Client: How does a binder hold a surface that sets acidic side chains right beside exposed hydrophobic ones? My target is the HicB-like antitoxin domain-containing protein from Megalodesulfovibrio gigas.

Target sequence: MELTIEFDREDDGRWIAEVPELPGVLVYGVTREEAEDRATALAFRVLAEQIEGGAIHSRQTKTVCFA

Starting nanobody, numbered sequentially along the chain: QVQLVESGGGLVQAGDSLRLSCAASGRTLKRYPDGWFRQALGKEREFVAVIFSSNGNTYYTDSVKGRFTISRDNAKNTVYLQMNSLKPEDTAVYYCARKVPGYYYSYYSSDQYDYWGQGTQVTVSS

Here is the predicted structure of the unmutated complex.
Amino acid sequence: MELTIEFDREDDGRWIAEVPELPGVLVYGVTREEAEDRATALAFRVLAEQIEGGAIHSRQTKTVCFA
Amino acid sequence: QVQLVESGGGLVQAGDSLRLSCAASGRTLKRYPDGWFRQALGKEREFVAVIFSSNGNTYYTDSVKGRFTISRDNAKNTVYLQMNSLKPEDTAVYYCARKVPGYYYSYYSSDQYDYWGQGTQVTVSS
């Protein structure tokens, strides 16, 4: 499974990180690194919910790569 | 601060089409999902559709797929819901909502959204 982290910055200086392949993984951070870490953590929570809910099978997540 | 104002609701007959608008004003954000929710009398508010500003991706509840289309006009800061082939079960107050980036995510859950309009009534008679 290949995921993307996209970055942006609000006018007030807050960093944004988004994982477009996982709808709604969209977070703020004070630094770029913090936003990246929060997006990564939320991405794993979303994948866990999708596996538990039956939307995907765990074999689809044997390898997760962030670009 | 973001303000959302819905318009375009009304009374129509089954099979008709209707387009709802949600005009946003106030602070400009770089990335934000906008969604439509609806609440029928005596029921909980339910997810209808969402559009993501960054890539334009859209997601819909199953009962409206193929009939409803969410879209955005960035120049007008307005989100639309085109509702075709309307059914009596589509009768509800329709709300638009905007989420700011955050830690917990579930785009179909109304408690995840930060800004709400006051709603517009859609009534579909048989």

Consultant: It has to reconcile charge pairing with close packing across strands, loops and a neighbouring helix. Every structure and outcome here is computed rather than measured.

Client: The first step is V100I in CDR3, where Val100 has no steady target contact. Would you expect it to help engagement?

Consultant: No, predicted engagement seems unaffected. Isoleucine finds no steady partner either, so its extra carbon probably adds little. The starting design remains the incumbent, our best so far.

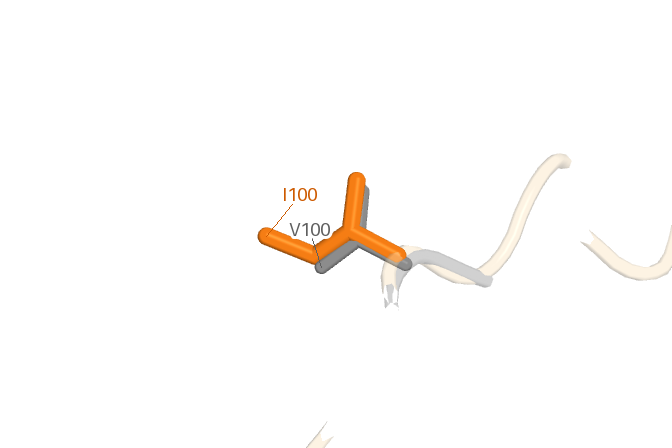
V100I, with the old side chain gray and the new one orange; target residues, blue in these close-ups, are too distant to appear here. Throughout, dashed lines are the polar contacts of just the one model drawn; the text follows the consensus of the predictions, so the two can differ.

Client: Next door, Pro101 packs on the target's strand at Leu26, Val27 and Tyr28. Might P101H bind more poorly?

Consultant: Yes, poorer binding is expected, so proline stays. The variant has no reliable pose. Histidine may fit badly where the compact ring lies, or let the loop loosen.

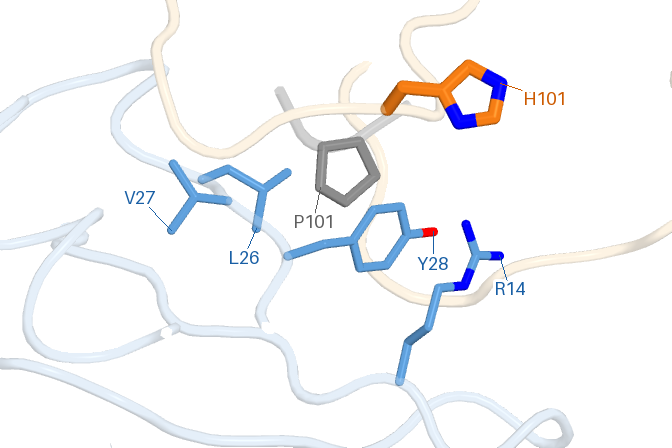
P101H laid onto the earlier pose, with target Arg14, Leu26, Val27 and Tyr28.

Client: Tyr104 in CDR3 only grazes the target's Glu49. Is Y104G stronger or weaker than the incumbent?

Consultant: Much stronger, by prediction, and it becomes the incumbent. Glycine merely brushes target Gly24 and Leu42, but binder Tyr105 now packs on Val46 and hydrogen-bonds to Glu49, while binder Lys30 reaches Ile16. Losing the ring and freeing the backbone plausibly lets Tyr105 settle against the helix.

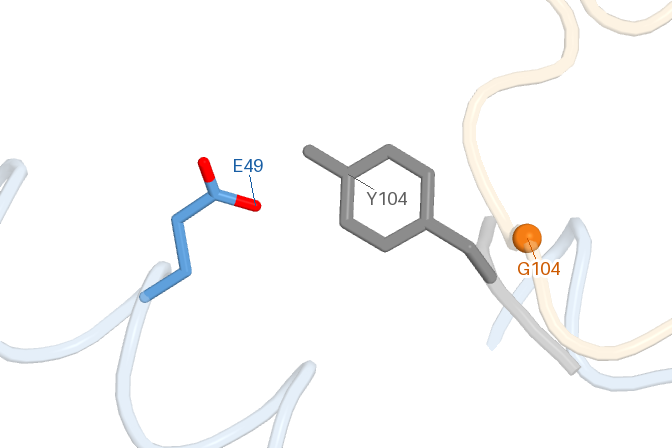
Y104G, with target Glu49.

Client: In CDR2, Asn55 hardly meets the target's Pro20. Is N55M a stronger binder?

Consultant: No, it is predicted to be weaker, and we keep asparagine. Methionine does pack on Pro20, but binder Lys30 loses Ile16. The added hydrophobic contact may come at the price of shifting the fit elsewhere.

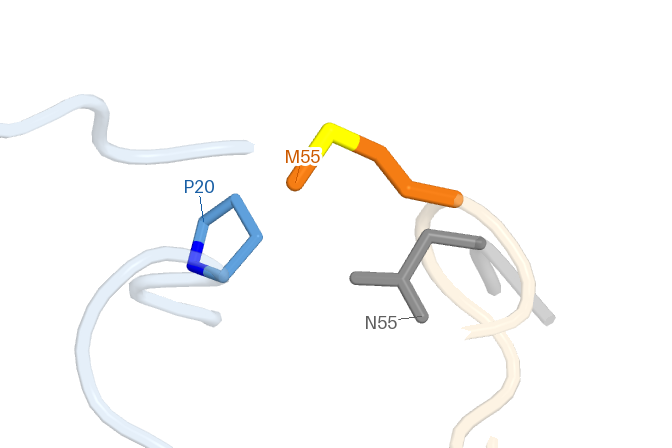
N55M, with target Pro20.

Client: Arg31 in CDR1 forms salt bridges with target Glu6, Asp8 and Glu18, and packs on Asp8, Ile16 and Leu26. Does R31E compromise recognition?

Consultant: Yes, predicted recognition suffers severely, and no dependable pose emerges. Glutamate would put negative charge into an acidic cluster, presumably turning attraction into repulsion. Arginine stays.

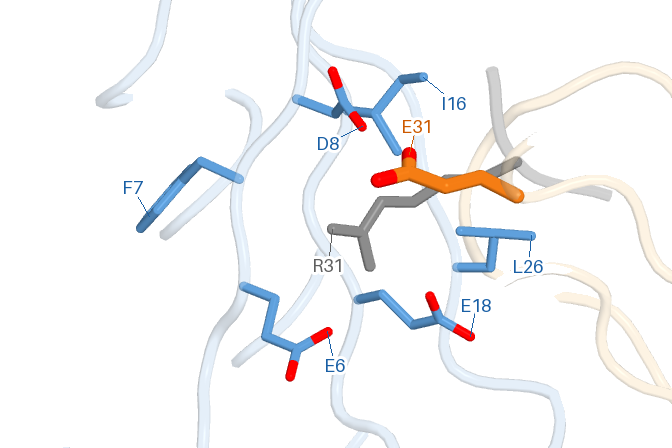
R31E laid onto the earlier pose, with target Glu6, Phe7, Asp8, Ile16, Glu18 and Leu26.

Client: Tyr59 in CDR2 rests on the target's Pro23. Would you expect Y59I to help?

Consultant: No, it should hinder engagement, so tyrosine remains. Isoleucine still packs on Pro23, and binder Asn57 gains a hydrogen bond to the backbone of Pro20. A flat aromatic face probably suits proline's ring better than a branched chain does.

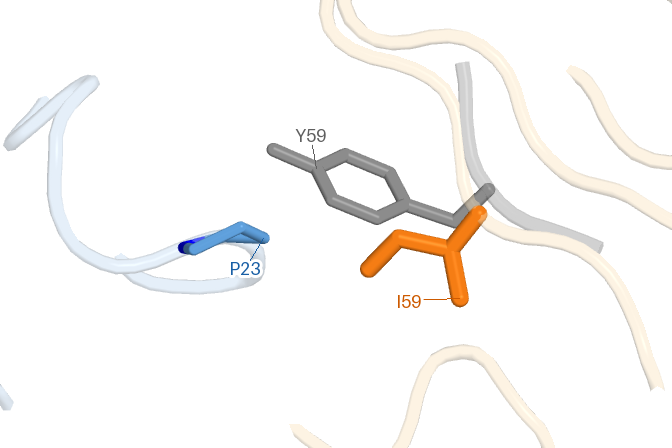
Y59I, with target Pro23.

Client: Back at Pro101, on target Leu26, Val27 and Tyr28, might P101G bind more poorly?

Consultant: Yes, far poorer binding is expected, with no trustworthy pose, and proline is retained. Bulk alone cannot be the issue here, since glycine has none. It likely sacrifices both packing surface and backbone restraint.

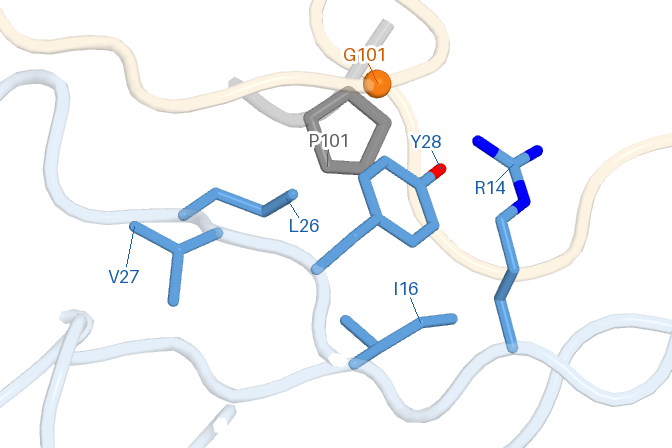
P101G, with target Arg14, Ile16, Leu26, Val27 and Tyr28.

Client: And P101D, replacing the proline on those same strand residues: stronger or weaker than the incumbent?

Consultant: Much weaker in the prediction, so it is dropped. Again the pose is uncertain. Aspartate lacks proline's constraint, and burying a charge against this largely nonpolar patch would probably be costly.

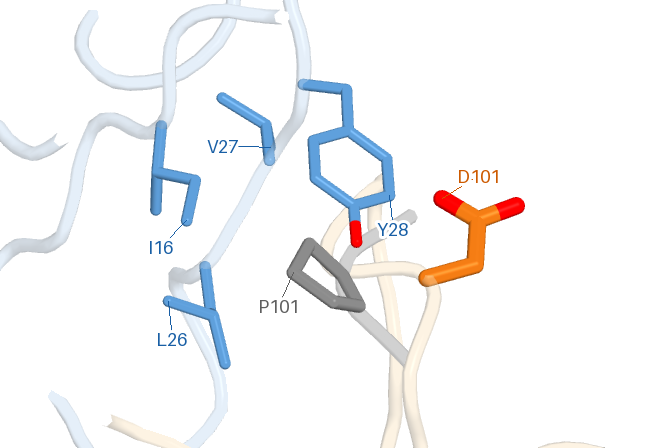
P101D laid onto the earlier pose, with target Ile16, Leu26, Val27 and Tyr28.

Client: Tyr105 in CDR3 packs on target Gly24, Leu42, Val46 and Glu49, also hydrogen-bonding to Glu49. Is Y105R a stronger binder?

Consultant: No, it is modelled as far weaker, and tyrosine stays. Arginine keeps only the Leu42 packing and sits near the target's like-charged Arg45, while binder Pro33 loses its packing on Leu26. Repulsion and the missing aromatic surface probably both matter.

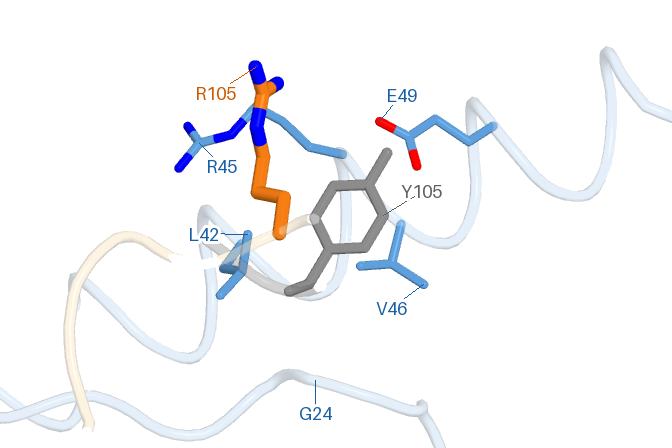
Y105R, with target Gly24, Leu42, Arg45, Val46 and Glu49.

Client: In the incumbent, Tyr103 of CDR3 packs on and hydrogen-bonds to the target's Arg45. Does Y103D compromise recognition?

Consultant: No, predicted recognition improves, and this is the new incumbent. Aspartate only skims Leu42 and Arg45, so the contacts don't explain the gain. Negative charge near Arg45 could help, though no salt bridge appears.

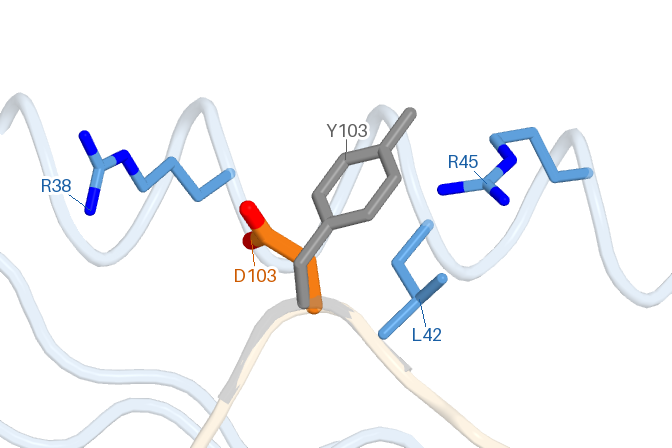
Y103D, with target Arg38, Leu42 and Arg45.

Client: Pro33 in CDR1 now makes only glancing contact with the target's Leu26. Would you expect P33I to help?

Consultant: Yes, it should help, and it joins Y104G and Y103D in the incumbent. Isoleucine packs on Leu26, its longer hydrophobic side chain apparently closing the gap that proline leaves.

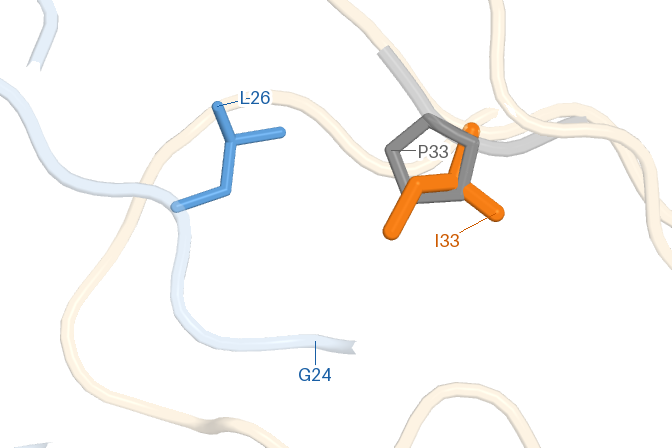
P33I, with target Gly24 and Leu26.

Client: Leu29 in CDR1 lies against the target's Glu10. Might L29H bind more poorly?

Consultant: No, binding should be similar, and the incumbent is unchanged. Histidine also packs on Glu10, though binder Tyr105 loses Gly24. This contact seems to accept either a nonpolar chain or a polar ring.

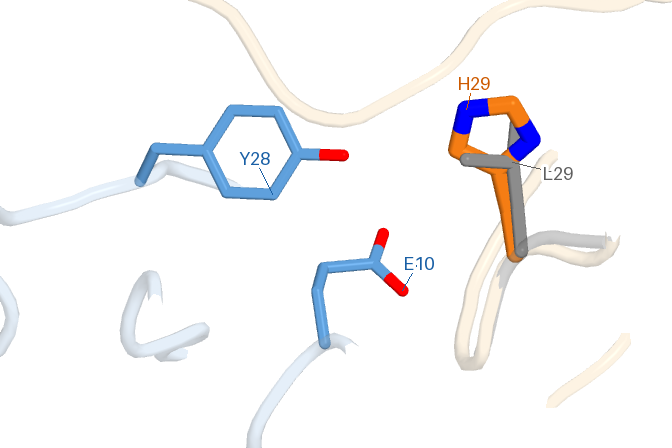
L29H, with target Glu10 and Tyr28.

Client: Pro101 now packs on target Ile16 as well as Leu26, Val27 and Tyr28. Is P101Y stronger or weaker than the incumbent?

Consultant: Far weaker, as computed, so proline remains. No convincing pose is found. A large aromatic ring presumably cannot reproduce proline's close fit or its hold on the loop's shape.

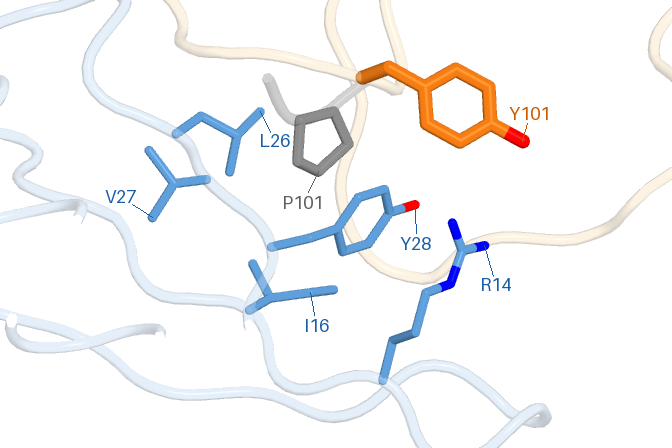
P101Y laid onto the earlier pose, with target Arg14, Ile16, Leu26, Val27 and Tyr28.

Client: Lys30 in CDR1 forms a salt bridge with target Asp11, packs on Glu10 and hydrogen-bonds to it through its own backbone. Is K30H a stronger binder?

Consultant: No, it is predicted to bind about as well, and lysine stays. Histidine preserves the Glu10 contacts and hydrogen-bonds to Asp11 and the backbone of Arg9. Those bonds may make up for the salt bridge.

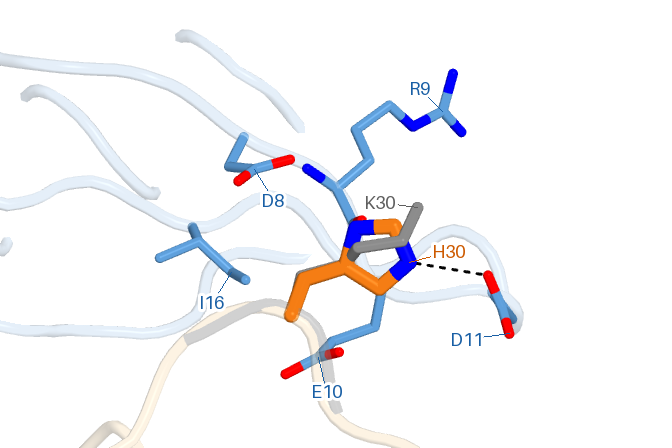
K30H, with target Asp8, Arg9, Glu10, Asp11 and Ile16.

Client: Does P101T, replacing the proline that lies on target Ile16, Leu26, Val27 and Tyr28, compromise recognition?

Consultant: Yes, badly, according to the prediction, and it is set aside. Threonine just grazes Arg14 and Tyr28, and the interface rearranges. Binder Lys30 trades its Asp11 salt bridge for one with Asp8, while Arg31 loses its packing on Asp8 and Phe52 loses Pro23. New backbone hydrogen bonds, from binder Arg31 to Tyr28 and Val100 to Arg14, evidently don't compensate. Proline seems to keep the binder seated.

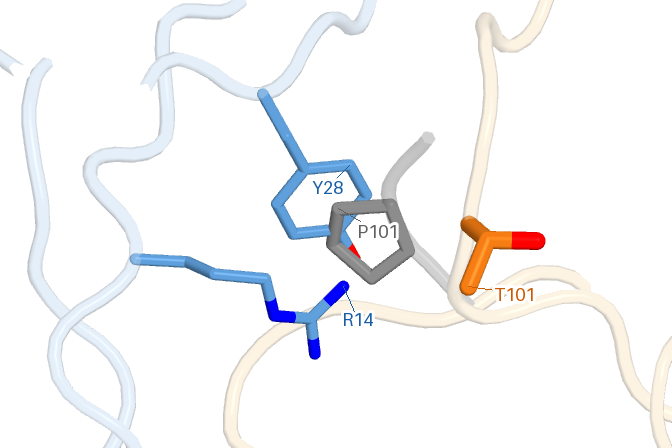
P101T, with the old binder laid onto the new pose, and target Arg14 and Tyr28.

Client: Tyr107 in CDR3 packs on the target's Pro23. Would you expect Y107H to help?

Consultant: No, it should hinder engagement, so tyrosine is kept. Histidine swaps that packing for a hydrogen bond to the backbone of Pro23, and binder Tyr105 loses Gly24. As at position 59, a broad aromatic face seems better suited to this proline.

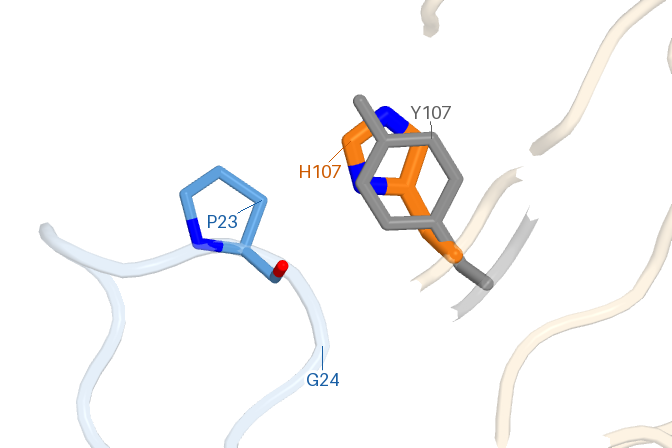
Y107H, with target Pro23 and Gly24.

Client: Which design comes out best overall?

Consultant: The one carrying P33I, Y103D and Y104G. It is predicted to bind far better than the start, with a confidently modelled interface.

Final sequence: QVQLVESGGGLVQAGDSLRLSCAASGRTLKRYIDGWFRQALGKEREFVAVIFSSNGNTYYTDSVKGRFTISRDNAKNTVYLQMNSLKPEDTAVYYCARKVPGDGYSYYSSDQYDYWGQGTQVTVSS

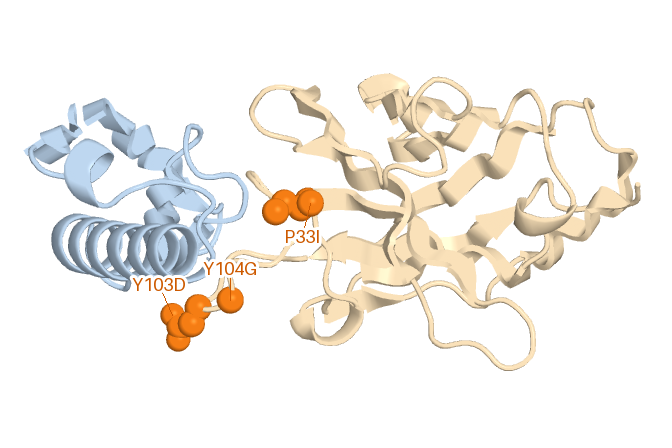
The whole final complex, with the target pale blue, the binder pale orange and the side chains that differ from the start as orange spheres.

Client: So what does this target want from a binder?

Consultant: The predictions favor positive charge at binder position 31, where arginine meets target Glu6, Asp8 and Glu18. They favor close nonpolar packing around target Leu26, from binder Ile33 and especially Pro101, beside the backbone hydrogen bond that Gly102 makes to Leu26. They also favor aromatic faces: binder Tyr59 and Tyr107 on the target's Pro23, and Tyr105 on its helix, with a hydrogen bond to Glu49. Just before Tyr105, aspartate at 103 and glycine at 104 fare better than tyrosines. Binder positions 29, 30 and 100 tolerate the substitutions tried.

By the same predictions, avoid negative charge at 31, positive charge at 105 near the target's Arg45, methionine at 55, and replacing Pro101, where small, large, polar and charged alternatives all fare worse. Be wary, too, of trading aromatic packing for a new hydrogen bond.